The target was an EndoU domain-containing protein from Pseudomonadota.

Target sequence: MVHEVGDIATSPSTKWYAQTGTGGVYTSKGDPAKWVAYEVRDGVRMRVVYQPATGKVITAFPDNAPIPPYKPIK

Starting nanobody binder: QVQLAESGGGLVQPGGSLRLSCSASGGSGRFSIMGWYRQAPGKQRELVASIPLTGSGITNYADSVKGRFTISRDNVEKRVYLEMNNLKPEDTAVYYCNALGGIDTYWGQGTQVTVSS

Backbone model:
């Protein structure tokens, strides 16, 4: 997978959504939050679940289904 | 292949300051999030600070370092920094740089920070 390096003028932004919690690193219960993004890899849209508290991708798979109404992370 | 390299660790007295640097090399991808994590002996690795690499999004800090640590980036040199002020013995740990690029995450080898009273 090649991801474009955007390092001088602007970088393309990844749009993150809260799968759990309200956009923080932890949920209100104190569990590590899960964030979702959709990234194209080799022409396939991938649903990526990321956990910022641990720095890990939890899962990533092809997903062309309509995006659920997740709250955008701001 | 993507390689992350940390530098700037060392031994410092309580109340002192250090500046960690993380440089990325190799690969052709862009990182969406970079961050610093730390692990003290016998403890789990924990988030210290993270920074989204866009004009949108929010920089995050662990509660224990808020007001003392500042994460920043240098867009020209593909570097991320951690300015650590008012260091405490509890900050003693190996500090790791982490980056999320596309669907993969990458880790540096770590740099030791020791705060000795």
């Amino acid at each position: 997978m090649v991801h474009e390096v955007g390092d001088i003028a602007t970088s393309p932004s990844t749009k993150w959504y809260a799968q759990t919690g309200t956009g923080g690193v932890y949920t209100s219960k104190g569990d590590p939050a899960k964030w979702v993004a959709y990234e194209v890899r080799d022409g396939v849209r991938m649903r990526v679940v990321y956990q910022p508290a641990t720095g890990k991708v939890i899962t990533a798979f092809p997903d062309n289904a309509p995006i659920p109404p997740y709250k955008p992370i701001k | 292949q993507v390689q992350l390299a940390e530098s700037g660790g060392g031994l410092v007295q309580p109340g002192g300051s250090l500046r960690l640097s993380c440089s990325a090399s190799g690969g052709s991808g862009r990182f969406s999030i970079m961050g610093w994590y730390r692990q003290a002996p016998g403890k789990q690795r924990e988030l210290v600070a993270s920074i989204p690499l866009t004009g949108s999004g929010i920089t995050n800090y662990a509660d224990s370092v808020k007001g003392r640590f500042t994460i920043s980036r240098d867009n020209v040199e593909k570097r991320v920094y951690l300015e650590m002020n008012n260091l405490k013995p509890e900050d003693t740990a190996v500090y790791y740089c982490n980056a999320l690029g596309g669907i993969d995450t990458y880790w540096g080898q770590g740099t030791q920070v020791t705060v000795s009273s």

All structures and binding effects described here were predicted by computation, and none was measured in an experiment.

## Design 1: Arg30Ser and Thr54Asn

With Arg30Ser and Thr54Asn, the binder's affinity was estimated to be close to that of the starting sequence. In CDR1, Arg30 had hydrogen-bonded to target Thr14 and the backbone of target Pro12, whereas serine only brushed target Thr10 and Ser11. In CDR2, Asn54 turned a marginal contact into hydrogen bonds with the target backbone at Ser11 and Ser13, and binder Ser56 bonded to that backbone at Thr14 and Trp16. Gains and losses may have cancelled. The starting sequence remained the template, the best design so far, on which the next was built.

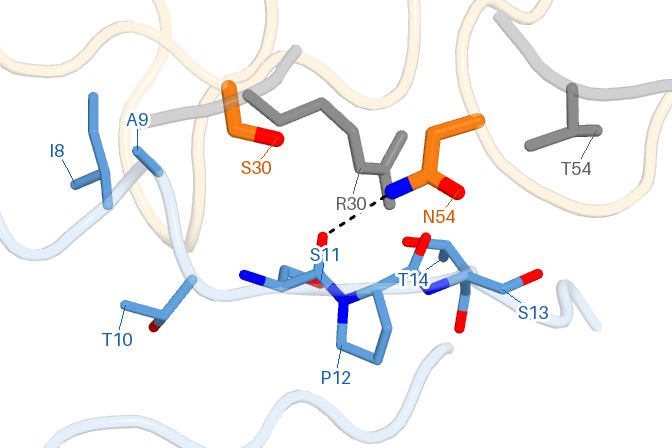
Arg30Ser and Thr54Asn beside target Ile8 through Thr14, with old side chains gray, new ones orange and target residues blue. The close-ups each come from a single predicted structure, whose polar contacts are dashed; a bond that most other predictions lack is treated as absent in the text.

## Design 2: Thr54Asn and Gly101Tyr

Against the template, the Thr54Asn and Gly101Tyr variant won on predicted affinity. Asn54 lay lightly against the target, as threonine had, and Tyr101 in CDR3 grazed target Glu4, where glycine had made no lasting contact. Binder Ser56 again bonded to the target backbone at Thr14 and Trp16, and binder Thr105 now did so at Gly55. The benefit may therefore have come from better-seated loops, though neither mutation was tested alone. This design became the template.

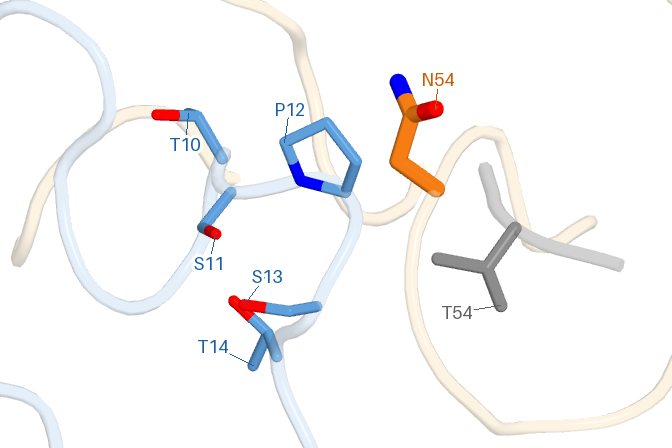
Thr54Asn beside target Thr10 through Thr14.

## Design 3: Asn54Leu and Thr105Val

Once Asn54Leu and Thr105Val were made, the binder was predicted to grip far more loosely than the template. Thr105 had rested against target Tyr50, Gly55 and Lys56 while bonding to the Gly55 backbone. Valine, similar in shape but lacking the hydroxyl, kept only Tyr50. Leu54 lost asparagine's light contact, the binder shifted, and its Ser56 gave up bonds to target Thr14, Trp16 and Ile73. The polar groups may have helped hold the binder in register. Neither mutation was kept.

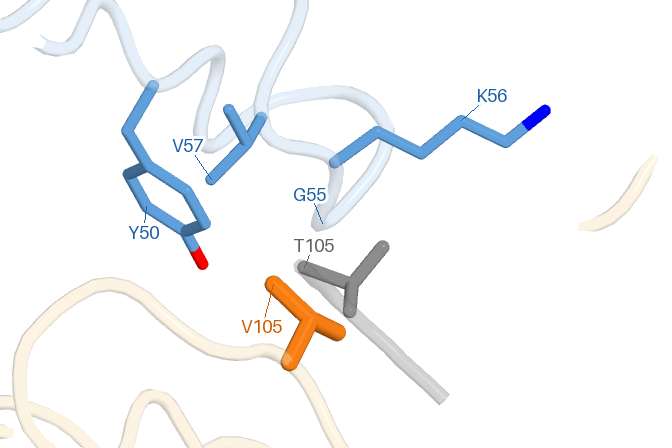
Thr105Val with target Tyr50, Gly55, Lys56 and Val57.

## Design 4: Gly29Thr, Phe31Val and Gly55Leu

After Gly29Thr, Phe31Val and Gly55Leu, the modelled interface was plausibly less stable than the template's. Of the old residues, only binder Gly55 had even grazed the target, at Thr14, and none of the new ones made a lasting contact. Binder Ser32 gained contact with target Thr14, but binder Ser56 lost its bonds to the target backbone. This suggested an indirect effect on loop shape, and the template stayed.

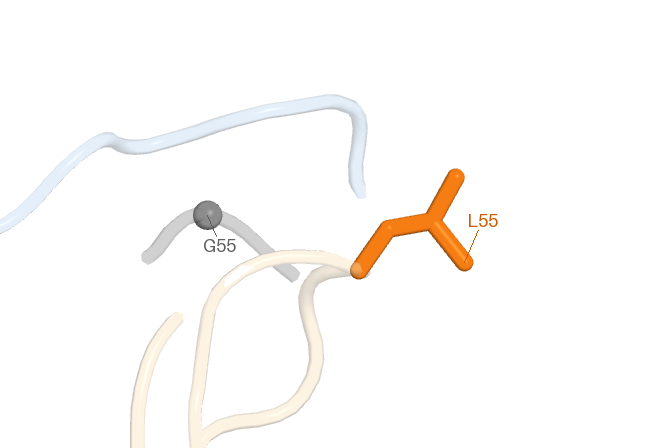
Gly55Leu, with the old binder laid onto the new pose and no target residue near enough to draw.

## Design 5: Ser32Ala and Pro52Ile

The Ser32Ala and Pro52Ile variant was expected to bind more tightly than the template. Ala32 skimmed target Trp16, as serine had. Binder Pro52 had made no stable contact, but isoleucine reached target Trp16 and Trp35, whose broad rings suit a branched hydrocarbon. That packing was a likely contributor, although the mutations were not separated.

Binder Ser56 lost its bonds here too, so they were evidently replaceable. In exchange, binder Asn54 paired backbone to backbone with target Thr14, binder Ile58 met target Ile73, and binder Tyr37 hydrogen-bonded to target Tyr50. This design became the template.

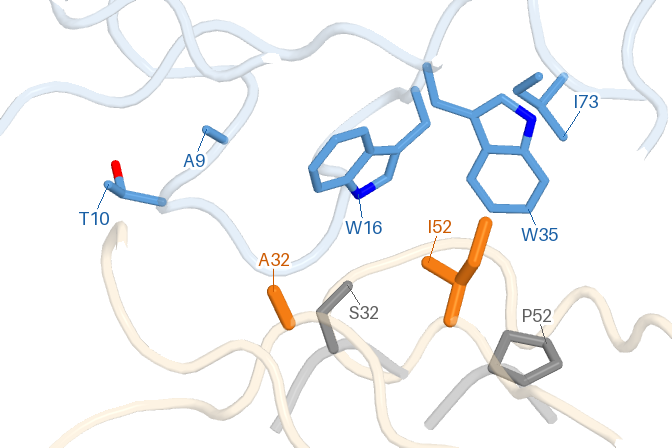
Ser32Ala and Pro52Ile with target Ala9, Thr10, Trp16, Trp35 and Ile73.

## Design 6: Arg30Met and Asn54Phe

Here Arg30Met and Asn54Phe were examined, and predicted binding was diminished relative to the template. Met30 leaned on target Pro12, where arginine had by now lost regular contact. Phe54 covered target Pro12 and Thr14 but lacked the backbone bond seen with asparagine, and binder Ile52 came away from target Trp16. New hydrophobic contacts on this target loop apparently did not repay those losses. Both mutations were dropped.

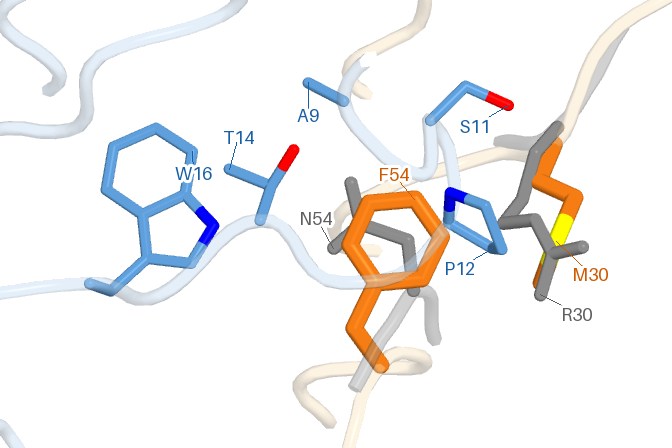
Asn54Phe and Arg30Met near target Ser11, Pro12, Thr14 and Trp16.

## Design 7: Ile33Lys and Thr59Ser

The affinity of the Ile33Lys and Thr59Ser variant was estimated to be far lower than the template's. It could not be placed reliably on the target, so only the old contacts offered clues. Ile33 had nestled among target Trp16, Trp35 and Tyr50, while binder Thr59 had no consistent partner. The cost of burying a charge in that aromatic cluster was the likelier cause. The template was retained.

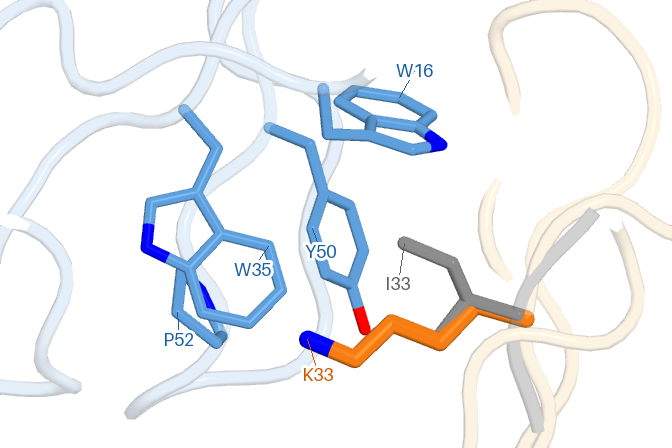
Ile33Lys laid onto the earlier design's pose, with target Trp16, Trp35, Tyr50 and Pro52.

## Design 8: Ile33Met and Gly102Lys

Against the template, the Ile33Met and Gly102Lys variant lost on predicted affinity. Met33 touched the same target aromatics as isoleucine, and binder position 102 had no regular contact before or after, so the contacts did not explain the result. Methionine's flexibility or the loss of glycine's backbone freedom could have mattered. Neither mutation was carried forward.

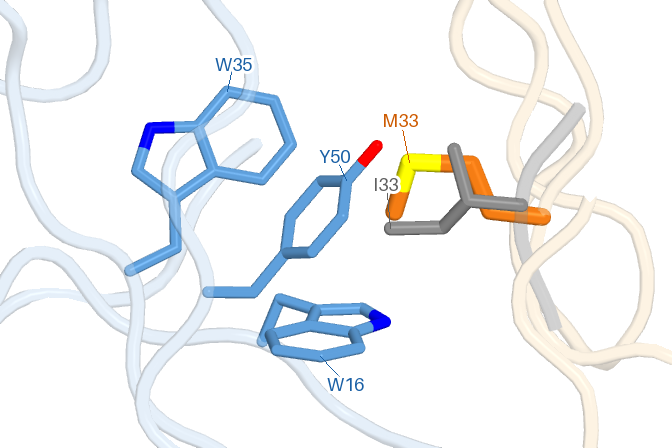
Ile33Met with target Trp16, Trp35 and Tyr50.

## Design 9: Leu100Ile and Ile103Tyr

With Leu100Ile and Ile103Tyr in place, the binder was predicted to hold the target more loosely than the template did. Leu100 had spanned target Trp16 and Tyr50, and isoleucine traded Trp16 for Val57. Ile103 had lain against target Arg41 and Ala60, and tyrosine traded Arg41 for Val5, Met46 and Val48.

Binder Thr105 gained a bond to the target Val57 backbone but left target Tyr50. Binder Tyr37 lost its bond to that tyrosine, and binder Leu47 left target Ala53. The reshaped CDR3 seemed to disturb the fit around the aromatic cluster, and the template stood.

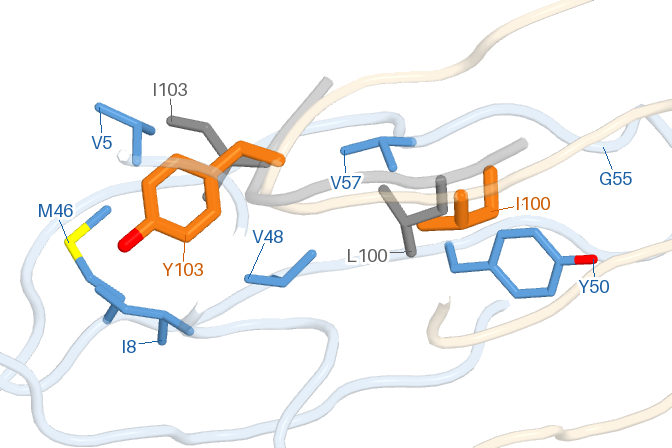
Ile103Tyr and Leu100Ile with target Val5, Met46, Val48, Tyr50 and Val57.

## Design 10: Gly102Asp and Ile103Val

After Gly102Asp and Ile103Val, the computed interface was plausibly as stable as the template's. The binder shifted, and Asp102 just reached target Val48, where glycine had had no partner. The shorter Val103 kept target Ala60 but not Arg41, suggesting some tolerance for a smaller hydrophobic residue. The template did not change.

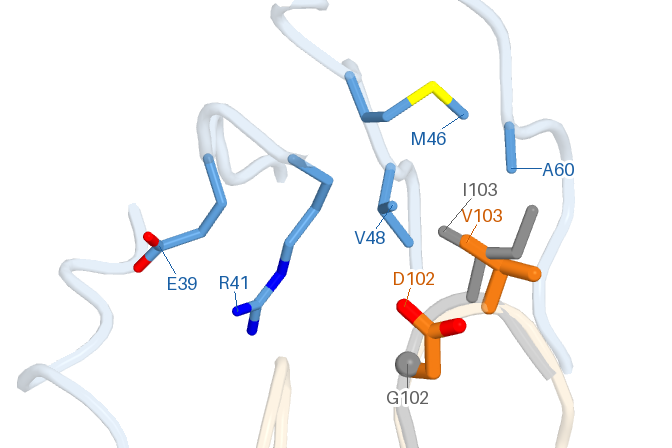
Ile103Val and Gly102Asp with target Glu39, Arg41, Met46, Val48 and Ala60.

## Design 11: Arg30Glu and Ile58Leu

The Arg30Glu and Ile58Leu variant was expected to bind about as tightly as the template. Neither arginine nor glutamate at binder position 30 held onto the target, which may explain why charge reversal was tolerated. Leu58 kept target Lys74 and let go of target Ile73, with no evident net cost. The mutations were not adopted.

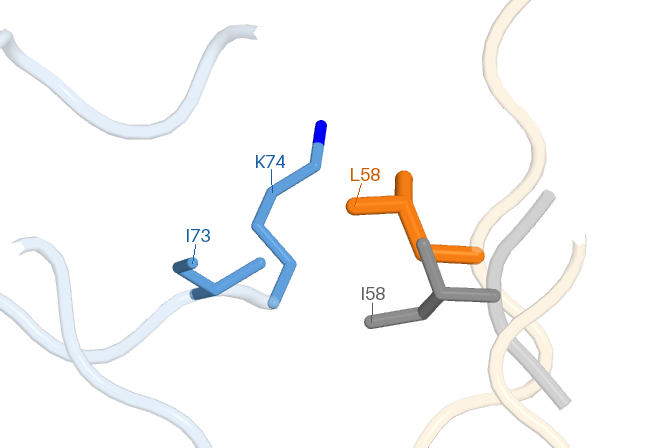
Ile58Leu with target Ile73 and Lys74.

## Design 12: Ala32Asp, Leu100Asn and Ile103Val

This design combined Ala32Asp, Leu100Asn and Ile103Val, and predicted binding fell far below the template's. No trustworthy bound arrangement emerged. Val103 had been tolerated in design 10, which pointed toward the other mutations. Ala32 had skimmed target Trp16, and Leu100 had covered target Trp16 and Tyr50. Polar replacements would probably have had to shed water there with little in return. The template was kept.

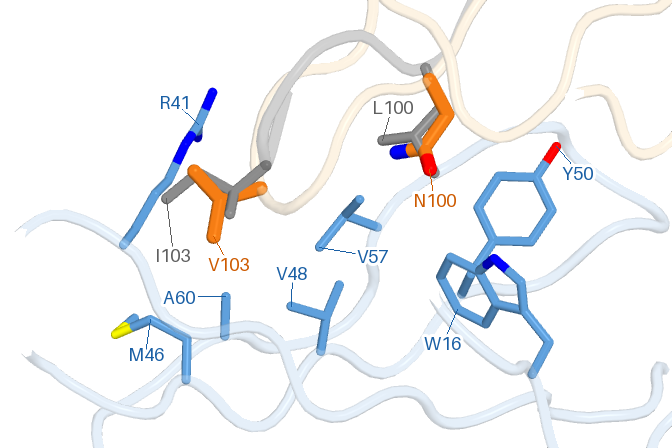
Ile103Val and Leu100Asn with target Trp16, Arg41, Val48, Tyr50 and Ala60.

## Design 13: Arg30Glu, Leu100Gly and Gly102Pro

With Arg30Glu, Leu100Gly and Gly102Pro, affinity was estimated to be much lower than the template's, and the binder's placement was uncertain. Of the replaced residues, only Leu100 had been in regular contact, and Glu30 had been tolerated in design 11. Stripping leucine from target Trp16 and Tyr50 was a plausible cause, although proline might also have distorted CDR3. All were discarded.

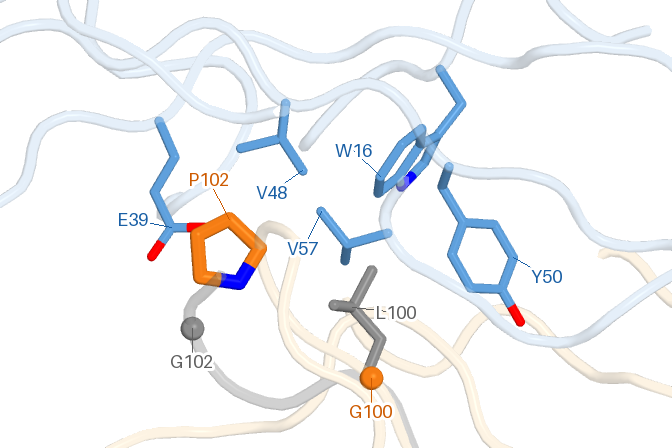
Gly102Pro and Leu100Gly laid onto the earlier design's pose, with target Trp16, Glu39, Val48, Tyr50 and Val57.

## Design 14: Asn54Phe, Asn98Asp and Gly102Phe

Against the template, the Asn54Phe, Asn98Asp and Gly102Phe variant lost heavily on predicted affinity, and it gave no dependable complex. Asn54 had bonded to the target backbone at Thr14, and Asn98 at Gly55, while binder Gly102 had no fixed partner. Aspartate lacks asparagine's side-chain hydrogen-bond donor and may have set a charge against a backbone carbonyl. Either bulky phenylalanine could have added to the damage. The template stayed.

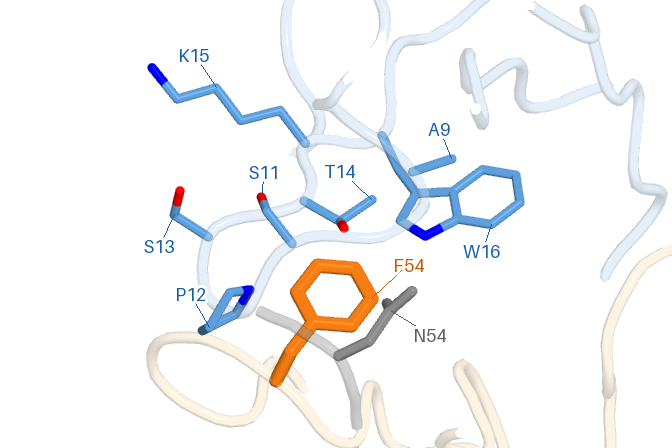
Asn54Phe laid onto the earlier design's pose, with target Ala9 and Ser11 through Trp16.

## Design 15: Ala32Pro and Ile33Phe

Once Ala32Pro and Ile33Phe were made, the predicted grip was far looser than the template's. Pro32 still grazed target Trp16, but Phe33 left that residue and sat against target Trp35, Tyr50 and Pro52. The binder moved, its Gly102 bonding to target Trp16 and its Ile103 meeting target Trp16 and Glu39. Meanwhile binder Ile52 left Trp16, and binder Tyr37 and Asn54 lost their respective bonds to target Tyr50 and Thr14. The ring may have been too large, or proline may have bent CDR1. Neither was kept.

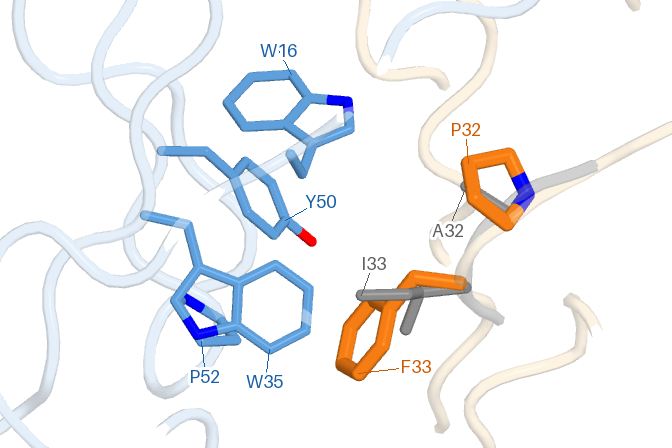
Ile33Phe and Ala32Pro, with the old binder laid onto the new pose, beside target Trp16, Trp35, Tyr50 and Pro52.

## Design 16: Leu53Met, Gly55Ser and Gly57Ser

The Leu53Met, Gly55Ser and Gly57Ser variant was expected to bind more tightly than the template. Direct contacts explained little. Met53 newly brushed target Pro12, Ser55 lost glycine's faint contact with target Ser13 and Thr14, and binder position 57 remained unengaged. Elsewhere, binder Ala32 settled against target Thr10 and Ser11, and binder Gly102 paired backbone to backbone with target Thr10, while binder Asn54 lost its bond to target Thr14. The altered CDR2 may have let the other loops sit better. All three mutations were kept.

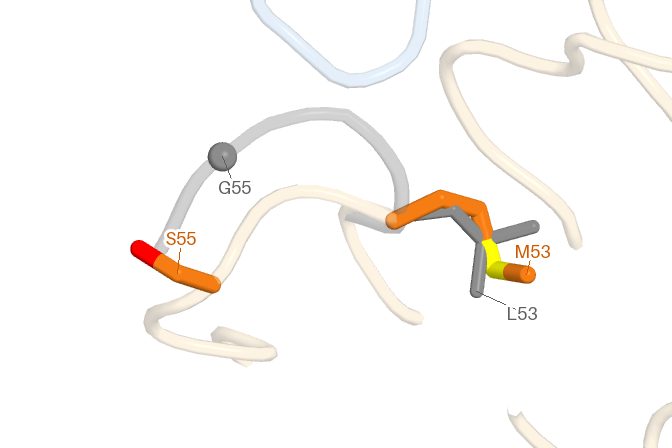
Gly55Ser and Leu53Met, with the old binder laid onto the new pose and no target residue near enough to draw.

## The final design

Design 16 was the best overall and was predicted to bind far better than the starting nanobody. It carried Ser32Ala, Pro52Ile, Leu53Met, Thr54Asn, Gly55Ser, Gly57Ser and Gly101Tyr.

Final sequence: QVQLAESGGGLVQPGGSLRLSCSASGGSGRFAIMGWYRQAPGKQRELVASIIMNSSSITNYADSVKGRFTISRDNVEKRVYLEMNNLKPEDTAVYYCNALYGIDTYWGQGTQVTVSS

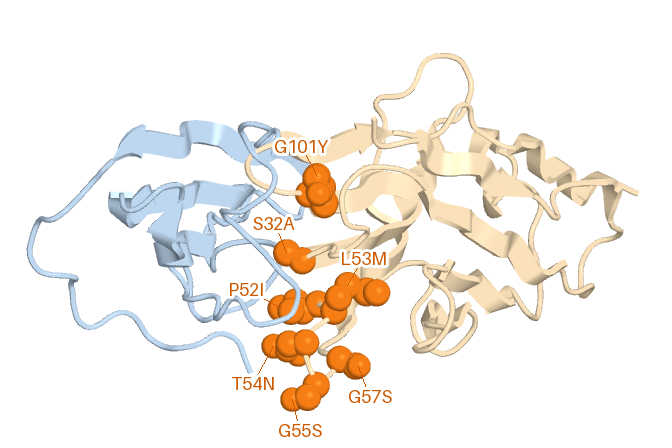
The final complex, with the target pale blue, the binder pale orange and side chains that differ from the start as orange spheres.

## What the predictions favored

The predictions favored medium-sized aliphatic side chains against target Trp16, Trp35 and Tyr50, supplied by binder Ile33, Ile52 and Leu100. Binder Ile58, at target Ile73 and Lys74, and binder Ile103, at target Arg41 and Ala60, extended the packing and appeared to tolerate leucine and valine respectively.

Hydrogen-bonding side chains were favored at binder Tyr37, Asn98 and Thr105, all of which engaged the backbone of target Gly55. The framework added Trp107 against that glycine, and Leu47 and Asn60 against target Val25. Small residues at binder positions 32 and 102 suited the close approach to target Thr10, whereas binder position 30 seemed permissive.

Because mutations came in groups, the warnings remained inferences. The predictions disfavored designs with charge or an aromatic ring at binder position 33, a polar residue or glycine at 100, aspartate or proline at 32, bulky hydrophobic residues at 54 or 55, or no side-chain donor at 98 or 105. Even the conservative Ile33Met and Leu100Ile appeared only in designs predicted to bind more weakly, suggesting that the target's aromatic cluster selected for shape as well as hydrophobicity.